# Side chains at the interface of a minibinder and a DUF2914 protein

A glutamate lay among phenylalanines on the target's strands, a negative charge in a largely aromatic patch bordered by loops and leucine-rich helical segments. The target was a DUF2914 domain-containing protein from a Poribacteria bacterium, and its partner was a 94-residue minibinder. Every structure and binding outcome here was predicted by computer, and none came from an assay.

Target sequence: MIQKLYQMLILLLAGYILGGCSEQGSGGSIMVNPARGEPVVIDAALAIAINEDRPDGITNIFYDSSEQIYLWLYWANVKGRHKIEIRWFSPDEGSDDEPHREEKREFNSPNGDQITWFYINRPLSGFTEGEWFVEVFLDDLFERSYVFDIR

Starting binder: MTLEEAFMQLRELFGYVRRKYIKGLLKIIRPYTMRIKELIVEGNEEEAKRVKEEFKEEVKEVIKEHGSLPEDYVEEVLEEALEVVIEEVRREMQ

This is the structural model for those sequences.
Amino acid sequence: MIQKLYQMLILLLAGYILGGCSEQGSGGSIMVNPARGEPVVIDAALAIAINEDRPDGITNIFYDSSEQIYLWLYWANVKGRHKIEIRWFSPDEGSDDEPHREEKREFNSPNGDQITWFYINRPLSGFTEGEWFVEVFLDDLFERSYVFDIR
Amino acid sequence: MTLEEAFMQLRELFGYVRRKYIKGLLKIIRPYTMRIKELIVEGNEEEAKRVKEEFKEEVKEVIKEHGSLPEDYVEEVLEEALEVVIEEVRREMQ
């Protein structure tokens, strides 16, 4: 009984970091209050595709045969010109290594809401199996990271 | 709050820390939770509370220096989630 609970707690704690949020679209910046007017991600998803500006095939588990992996972000309080930086990290990168892939974009939001998405293509050798991290920066400030698994 | 919800809240905190520091946080979860459970099983509630507070302080230091969240919010989430875990350990002993 206690041994079983103990094993379950350890697996749940460790596993949650790897899998990202189970409510992917609602798990964005829930810890930051958008009513304060600060730039914030209010919705996010990892997906196999984008269809008409929305994520399609939302999942945080992909296979090495996947052709593309998308990160979809919905921003609030981002009126005007802003810069986004996305850093993709594979299991092959150590703590101080450069990202597997880095992407920078600018946008200009007239009303303060902004949908953005980013993706990586499958390398010729396939996606390295294991835990991948995606770090998101807005205007050179770290916002948060997302995690997905290649199996 | 359910046990599953408690783990989801803990996981959300770690998403607000730069990648290079997350693995350090993962390494301390198991030793601390094992120690807390052992102390509760032994009936040493005072030491279990002290170890819980030590774990919370270590997580807060990492988030304070390497994350994007306010410390008082981190404290609230950690306390709620850890108390749910501890109550589950106590219930399983009954």

Each round made replacements in the incumbent, the best binder design so far.

## Round 1: R11K

With R11K in place, predicted binding was about the same as for the incumbent, which stayed. Both arginine and lysine, on helix 1, rested against target Y16, so one long, positive side chain apparently served as well as the other.

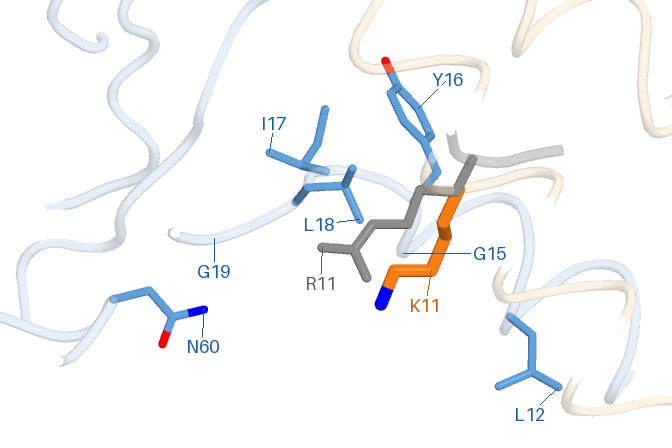
R11K is shown with the old side chain gray, the new one orange, and target residues, including L12 and Y16, blue. In every panel, a dashed line is a polar contact in that particular model; the text goes by what most predictions agree on, which may be fewer bonds.

## Round 2: K37R

K37R probably left the binder holding on about as tightly in the model, and was not kept. This helix 2 position lay against target Y6 with either side chain. A few contacts vanished elsewhere at no evident cost.

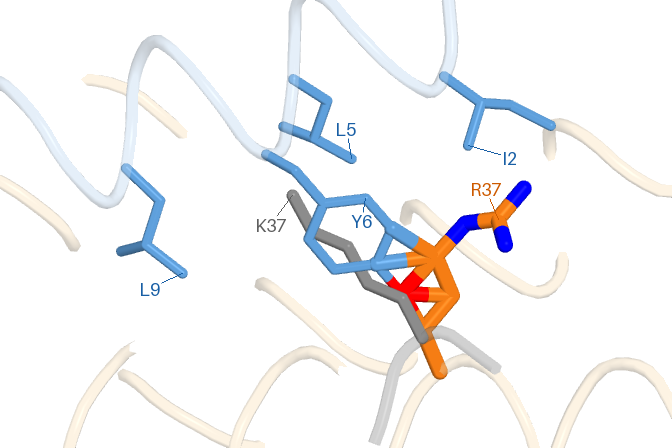
K37R appears beside target L5, Y6 and L9.

## Round 3: R18I and S68N

The variant with R18I and S68N was predicted to bind far less strongly than the incumbent, and was dropped. It could not be placed reliably. Binder R18, in a loop, had formed a salt bridge with target E135 and leaned on F137 and F142, while binder S68 had hydrogen-bonded to the backbone of target E143. Isoleucine cannot form that bridge, although either replacement could have contributed.

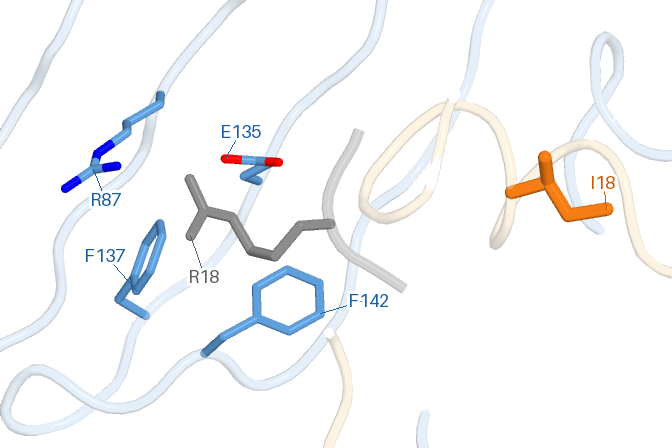
R18I is laid onto the earlier pose near target R87, E135, F137 and F142.

## Round 4: E38D and E92L

With E38D and E92L in place, computed binding was stronger, and this variant became the incumbent. Position 38, on helix 2, had no lasting target contact in either form. On helix 4, E92 had lain against target M1 and L5, and leucine retained the L5 contact. A nonpolar side chain plausibly suited that surface better, but neither replacement was tested alone. Binder D72 also gained a salt bridge with target R36.

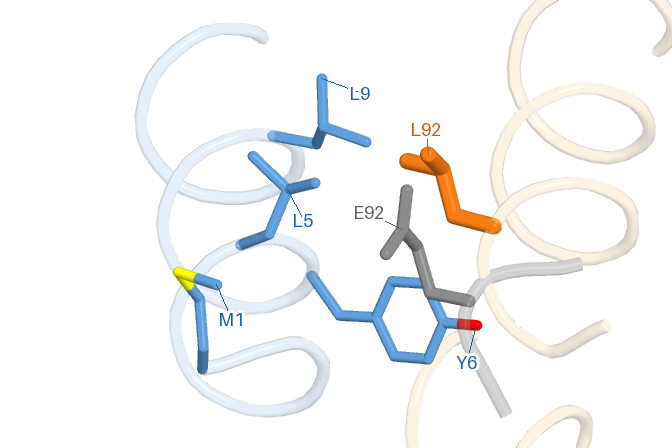
E92L is drawn with target M1, L5, Y6 and L9.

## Round 5: F14G

F14G left the binder gripping far more tightly in the prediction, and was carried forward. The phenylalanine, on helix 1, had made no consistent target contact, and glycine only grazed target S145. The binder repositioned, however: its G15 and V17 backbones gained hydrogen bonds to target R144 and S145, respectively, and its R19 reached the backbone of target S95. Removing the ring may have given this segment the room or flexibility to settle against the strand.

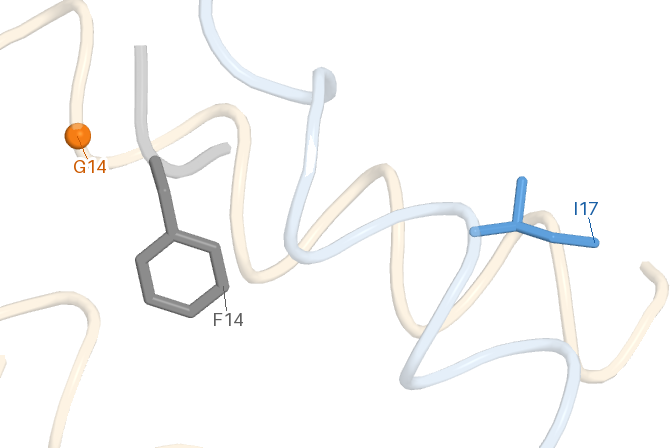
F14G is shown near target I17.

## Round 6: R11H, Y73V and E80D

The variant combining R11H, Y73V and E80D seemed, by computation, to bind more strongly, and took over as incumbent. R11 had by then been hydrogen-bonding to the backbone of target G19, whereas histidine lay against target Y16. On helix 4, valine gave up the tyrosine's hydrogen bonds to the backbone of target M31 and V32 and merely brushed R36. Position 80 made no regular contact either way.

Meanwhile, binder E12 gained contact with target S29 and a hydrogen bond to the I30 backbone. A better fit to that loop may explain the gain, which cannot be assigned to any one replacement.

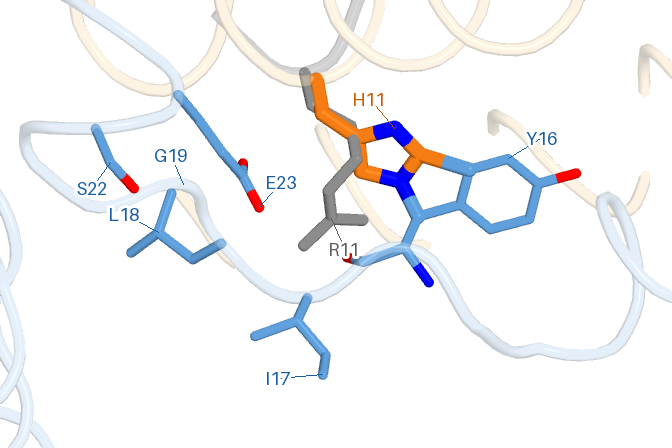
R11H appears with target Y16, G19 and E23.

## Round 7: T33W

With T33W in place, modelled binding was weaker, so threonine stayed. On helix 2 it had just reached target L12, but tryptophan found no stable partner. The binder moved, and its E12 exchanged target S29 and I30 for M31 and R144. The added bulk presumably disturbed the fit.

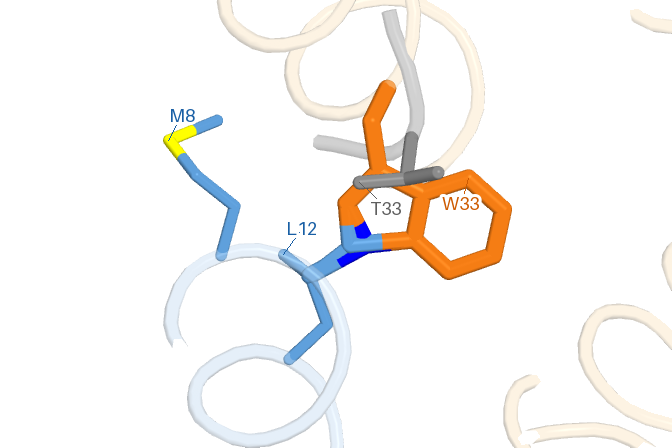
T33W is shown near target M8 and L12, with the old binder laid onto the new pose.

## Round 8: R18Y

R18Y was expected to leave the binder attached far less tightly, and was rejected. No dependable bound arrangement emerged. Tyrosine might in principle suit target F137 and F142, but it has no positive charge for E135, which suggests that aromatic packing could not stand in for arginine.

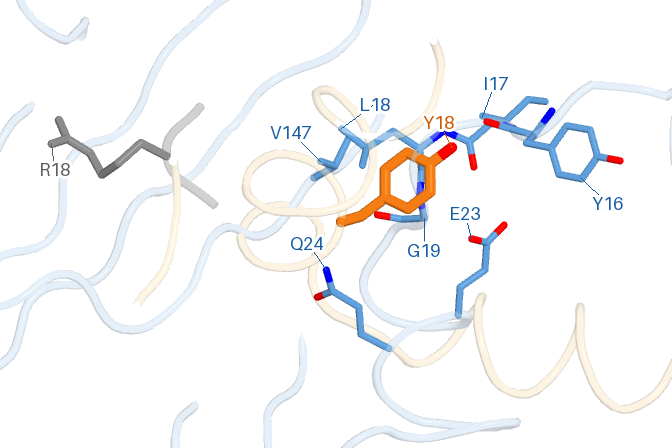
R18Y is overlaid on the earlier pose with target Y16, L18, E23 and V147.

## Round 9: R18G

The R18G variant appeared in the model to bind far less strongly, and the incumbent stood. Its placement was also uncertain. Glycine removed the side chain that met target E135, F137 and F142. Since both a large and a minimal substitute fared badly, losing arginine's interactions was a likelier cause than crowding.

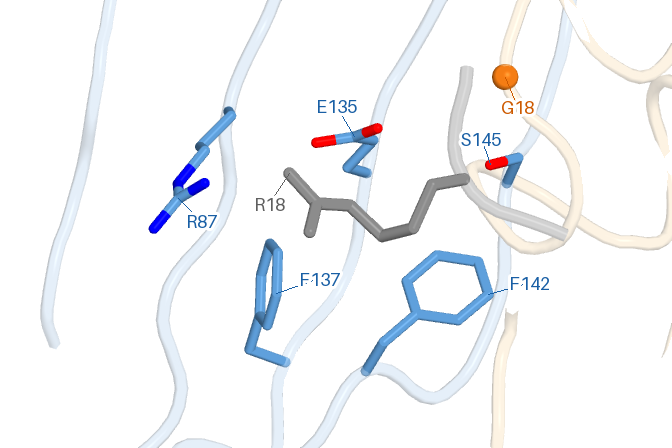
R18G is laid onto the earlier pose beside target E135, F137 and F142.

## Round 10: L13D and V73Y

With L13D and V73Y in place, predicted binding was far weaker, and both were discarded. The complex was too uncertain to interpret. Binder L13, on helix 1, had rested on target I30, while V73 had skimmed target R36. Earlier incumbents had carried Y73, so suspicion fell mainly on placing a charged aspartate against the nonpolar I30.

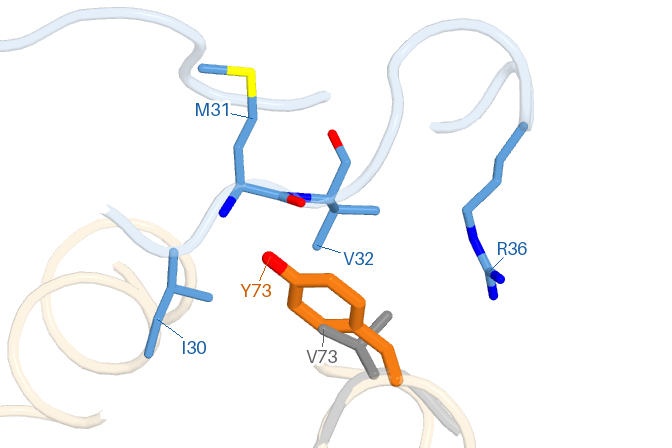
V73Y is superimposed on the earlier pose near target I30, M31, V32 and R36.

## Round 11: E12L, Y16R and R18K

Together, E12L, Y16R and R18K left a far looser computed hold, and none was kept. The variant had no trustworthy placement. Binder E12 and Y16 had hydrogen-bonded to the backbone of target I30, and the tyrosine also to target R144. Leucine's side chain cannot hydrogen-bond, and arginine might repel R144. Lysine preserved the charge facing target E135, but its own effect could not be separated.

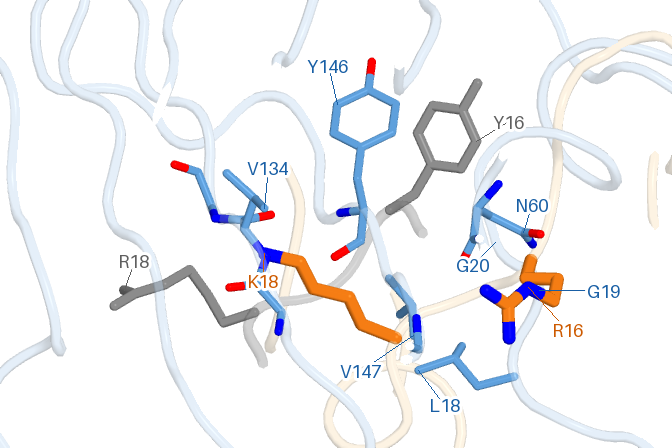
Y16R and R18K are laid onto the earlier pose among target L18, F133, E135 and Y146.

## Round 12: Y16A and R91Q

The variant with Y16A and R91Q was predicted to bind far less strongly, and was set aside. It found no convincing position on the target. Alanine lacked the ring and hydroxyl that had engaged target I30 and R144, whereas binder R91, on helix 4, had no persistent contact to lose. That pointed to Y16A without isolating it.

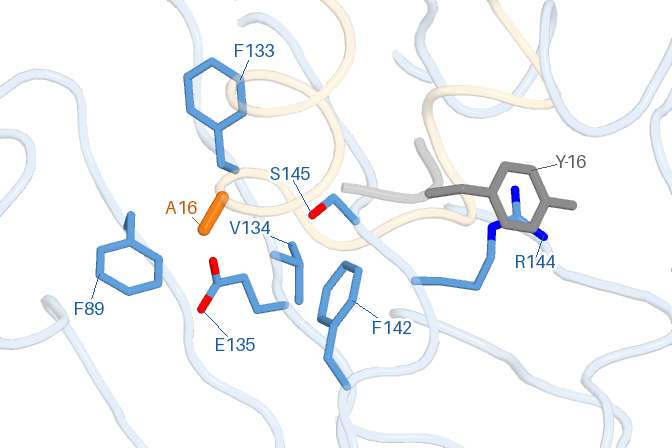
Y16A is overlaid on the earlier pose with target F142, R144 and S145.

## Round 13: Q9S

With Q9S in place, computed binding roughly matched that of the incumbent, which remained. Glutamine, on helix 1, had only brushed target S29 and I30, and serine still grazed I30. The binder shifted, but this position seemed peripheral.

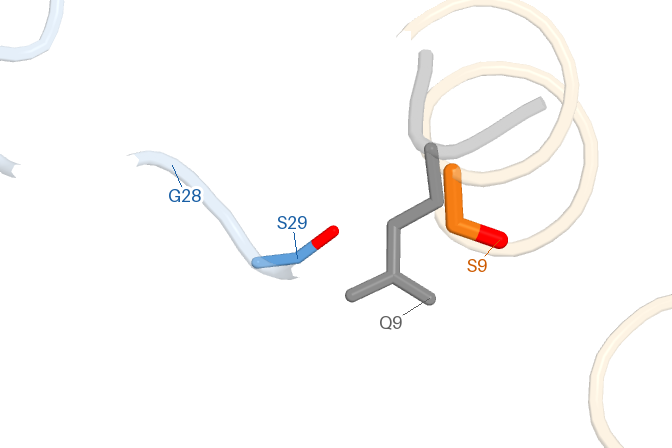
Q9S is drawn beside target G28 and S29.

## Round 14: E12K, R19V and S68T

E12K, R19V and S68T left the binder holding far less tightly in the model, and were not adopted. Lysine hydrogen-bonded to the backbone of target G27 instead of I30. Valine, on helix 2, still met target F89, F133 and E135, but lost arginine's hydrogen bonds to the backbone of E93, G94 and S95. Threonine kept the bond to target E143. As the binder moved, its K20 lost a salt bridge with target D96. Release of that loop was a plausible cause, though the other changes may also have mattered.

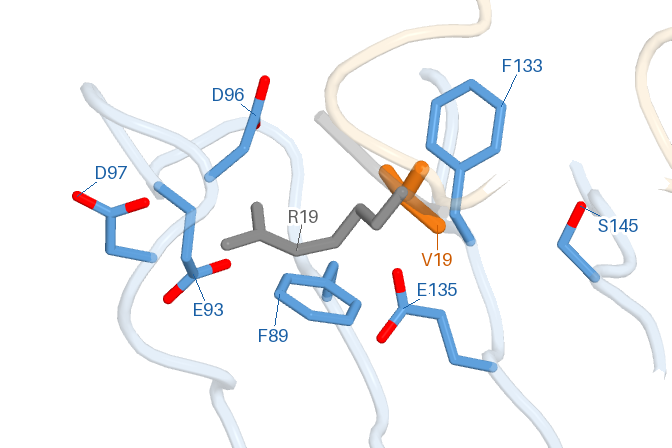
R19V appears with target F89, E93, D96, F133 and E135.

## Round 15: R30L and D72E

The variant with R30L and D72E seemed in the prediction to bind about as strongly, so the incumbent was retained. Position 30, on helix 2, moved from target L13 to I10, and position 72, on helix 4, lost its salt bridge with target R36. The binder shifted to meet target M31, which may have compensated.

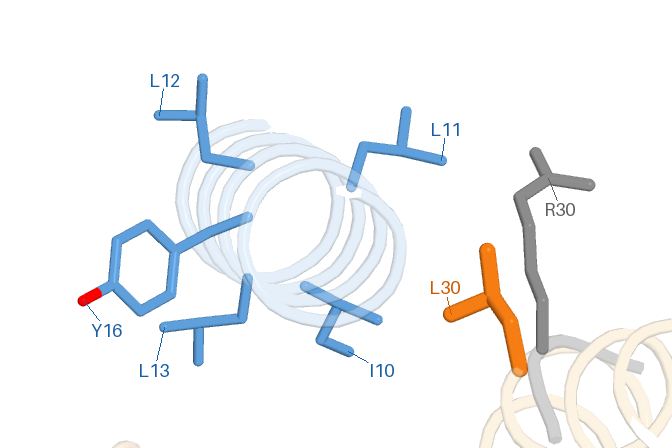
R30L is shown with target I10, L13 and Y16.

## The best design

The round 6 design finished best, with predicted binding far stronger than at the start. It carried R11H, F14G, E38D, Y73V, E80D and E92L.

Final binder: MTLEEAFMQLHELGGYVRRKYIKGLLKIIRPYTMRIKDLIVEGNEEEAKRVKEEFKEEVKEVIKEHGSLPEDVVEEVLEDALEVVIEEVRRLMQ

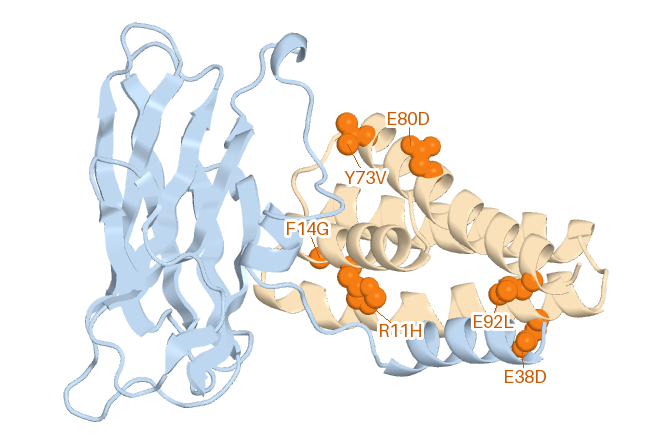
The final complex is shown with the target pale blue, the binder pale orange, and side chains that differ from the start as orange spheres.

## What this target wants from a binder

The clearest preferences in the predictions, each isolated by single replacements, were for arginine at binder position 18, pairing with target E135 among the phenylalanines, and for glycine over phenylalanine at 14, where the neighbouring backbone met target R144 and S145.

Less directly, they favored binder R19 reaching the target's E93–S95 backbone, Y16 spanning target I30 and R144, and E12 and a nonpolar L13 beside target I30. Histidine at 11, valine at 73 and leucine at 92 belonged to favored combinations, while positions 9, 30, 37 and 72 tolerated the replacements tried.

The predictions argued against replacing R18 or putting a bulky tryptophan at 33. More tentatively, they disfavored a negative charge at 13, a reversed charge at 12, and short side chains at 16 or 19.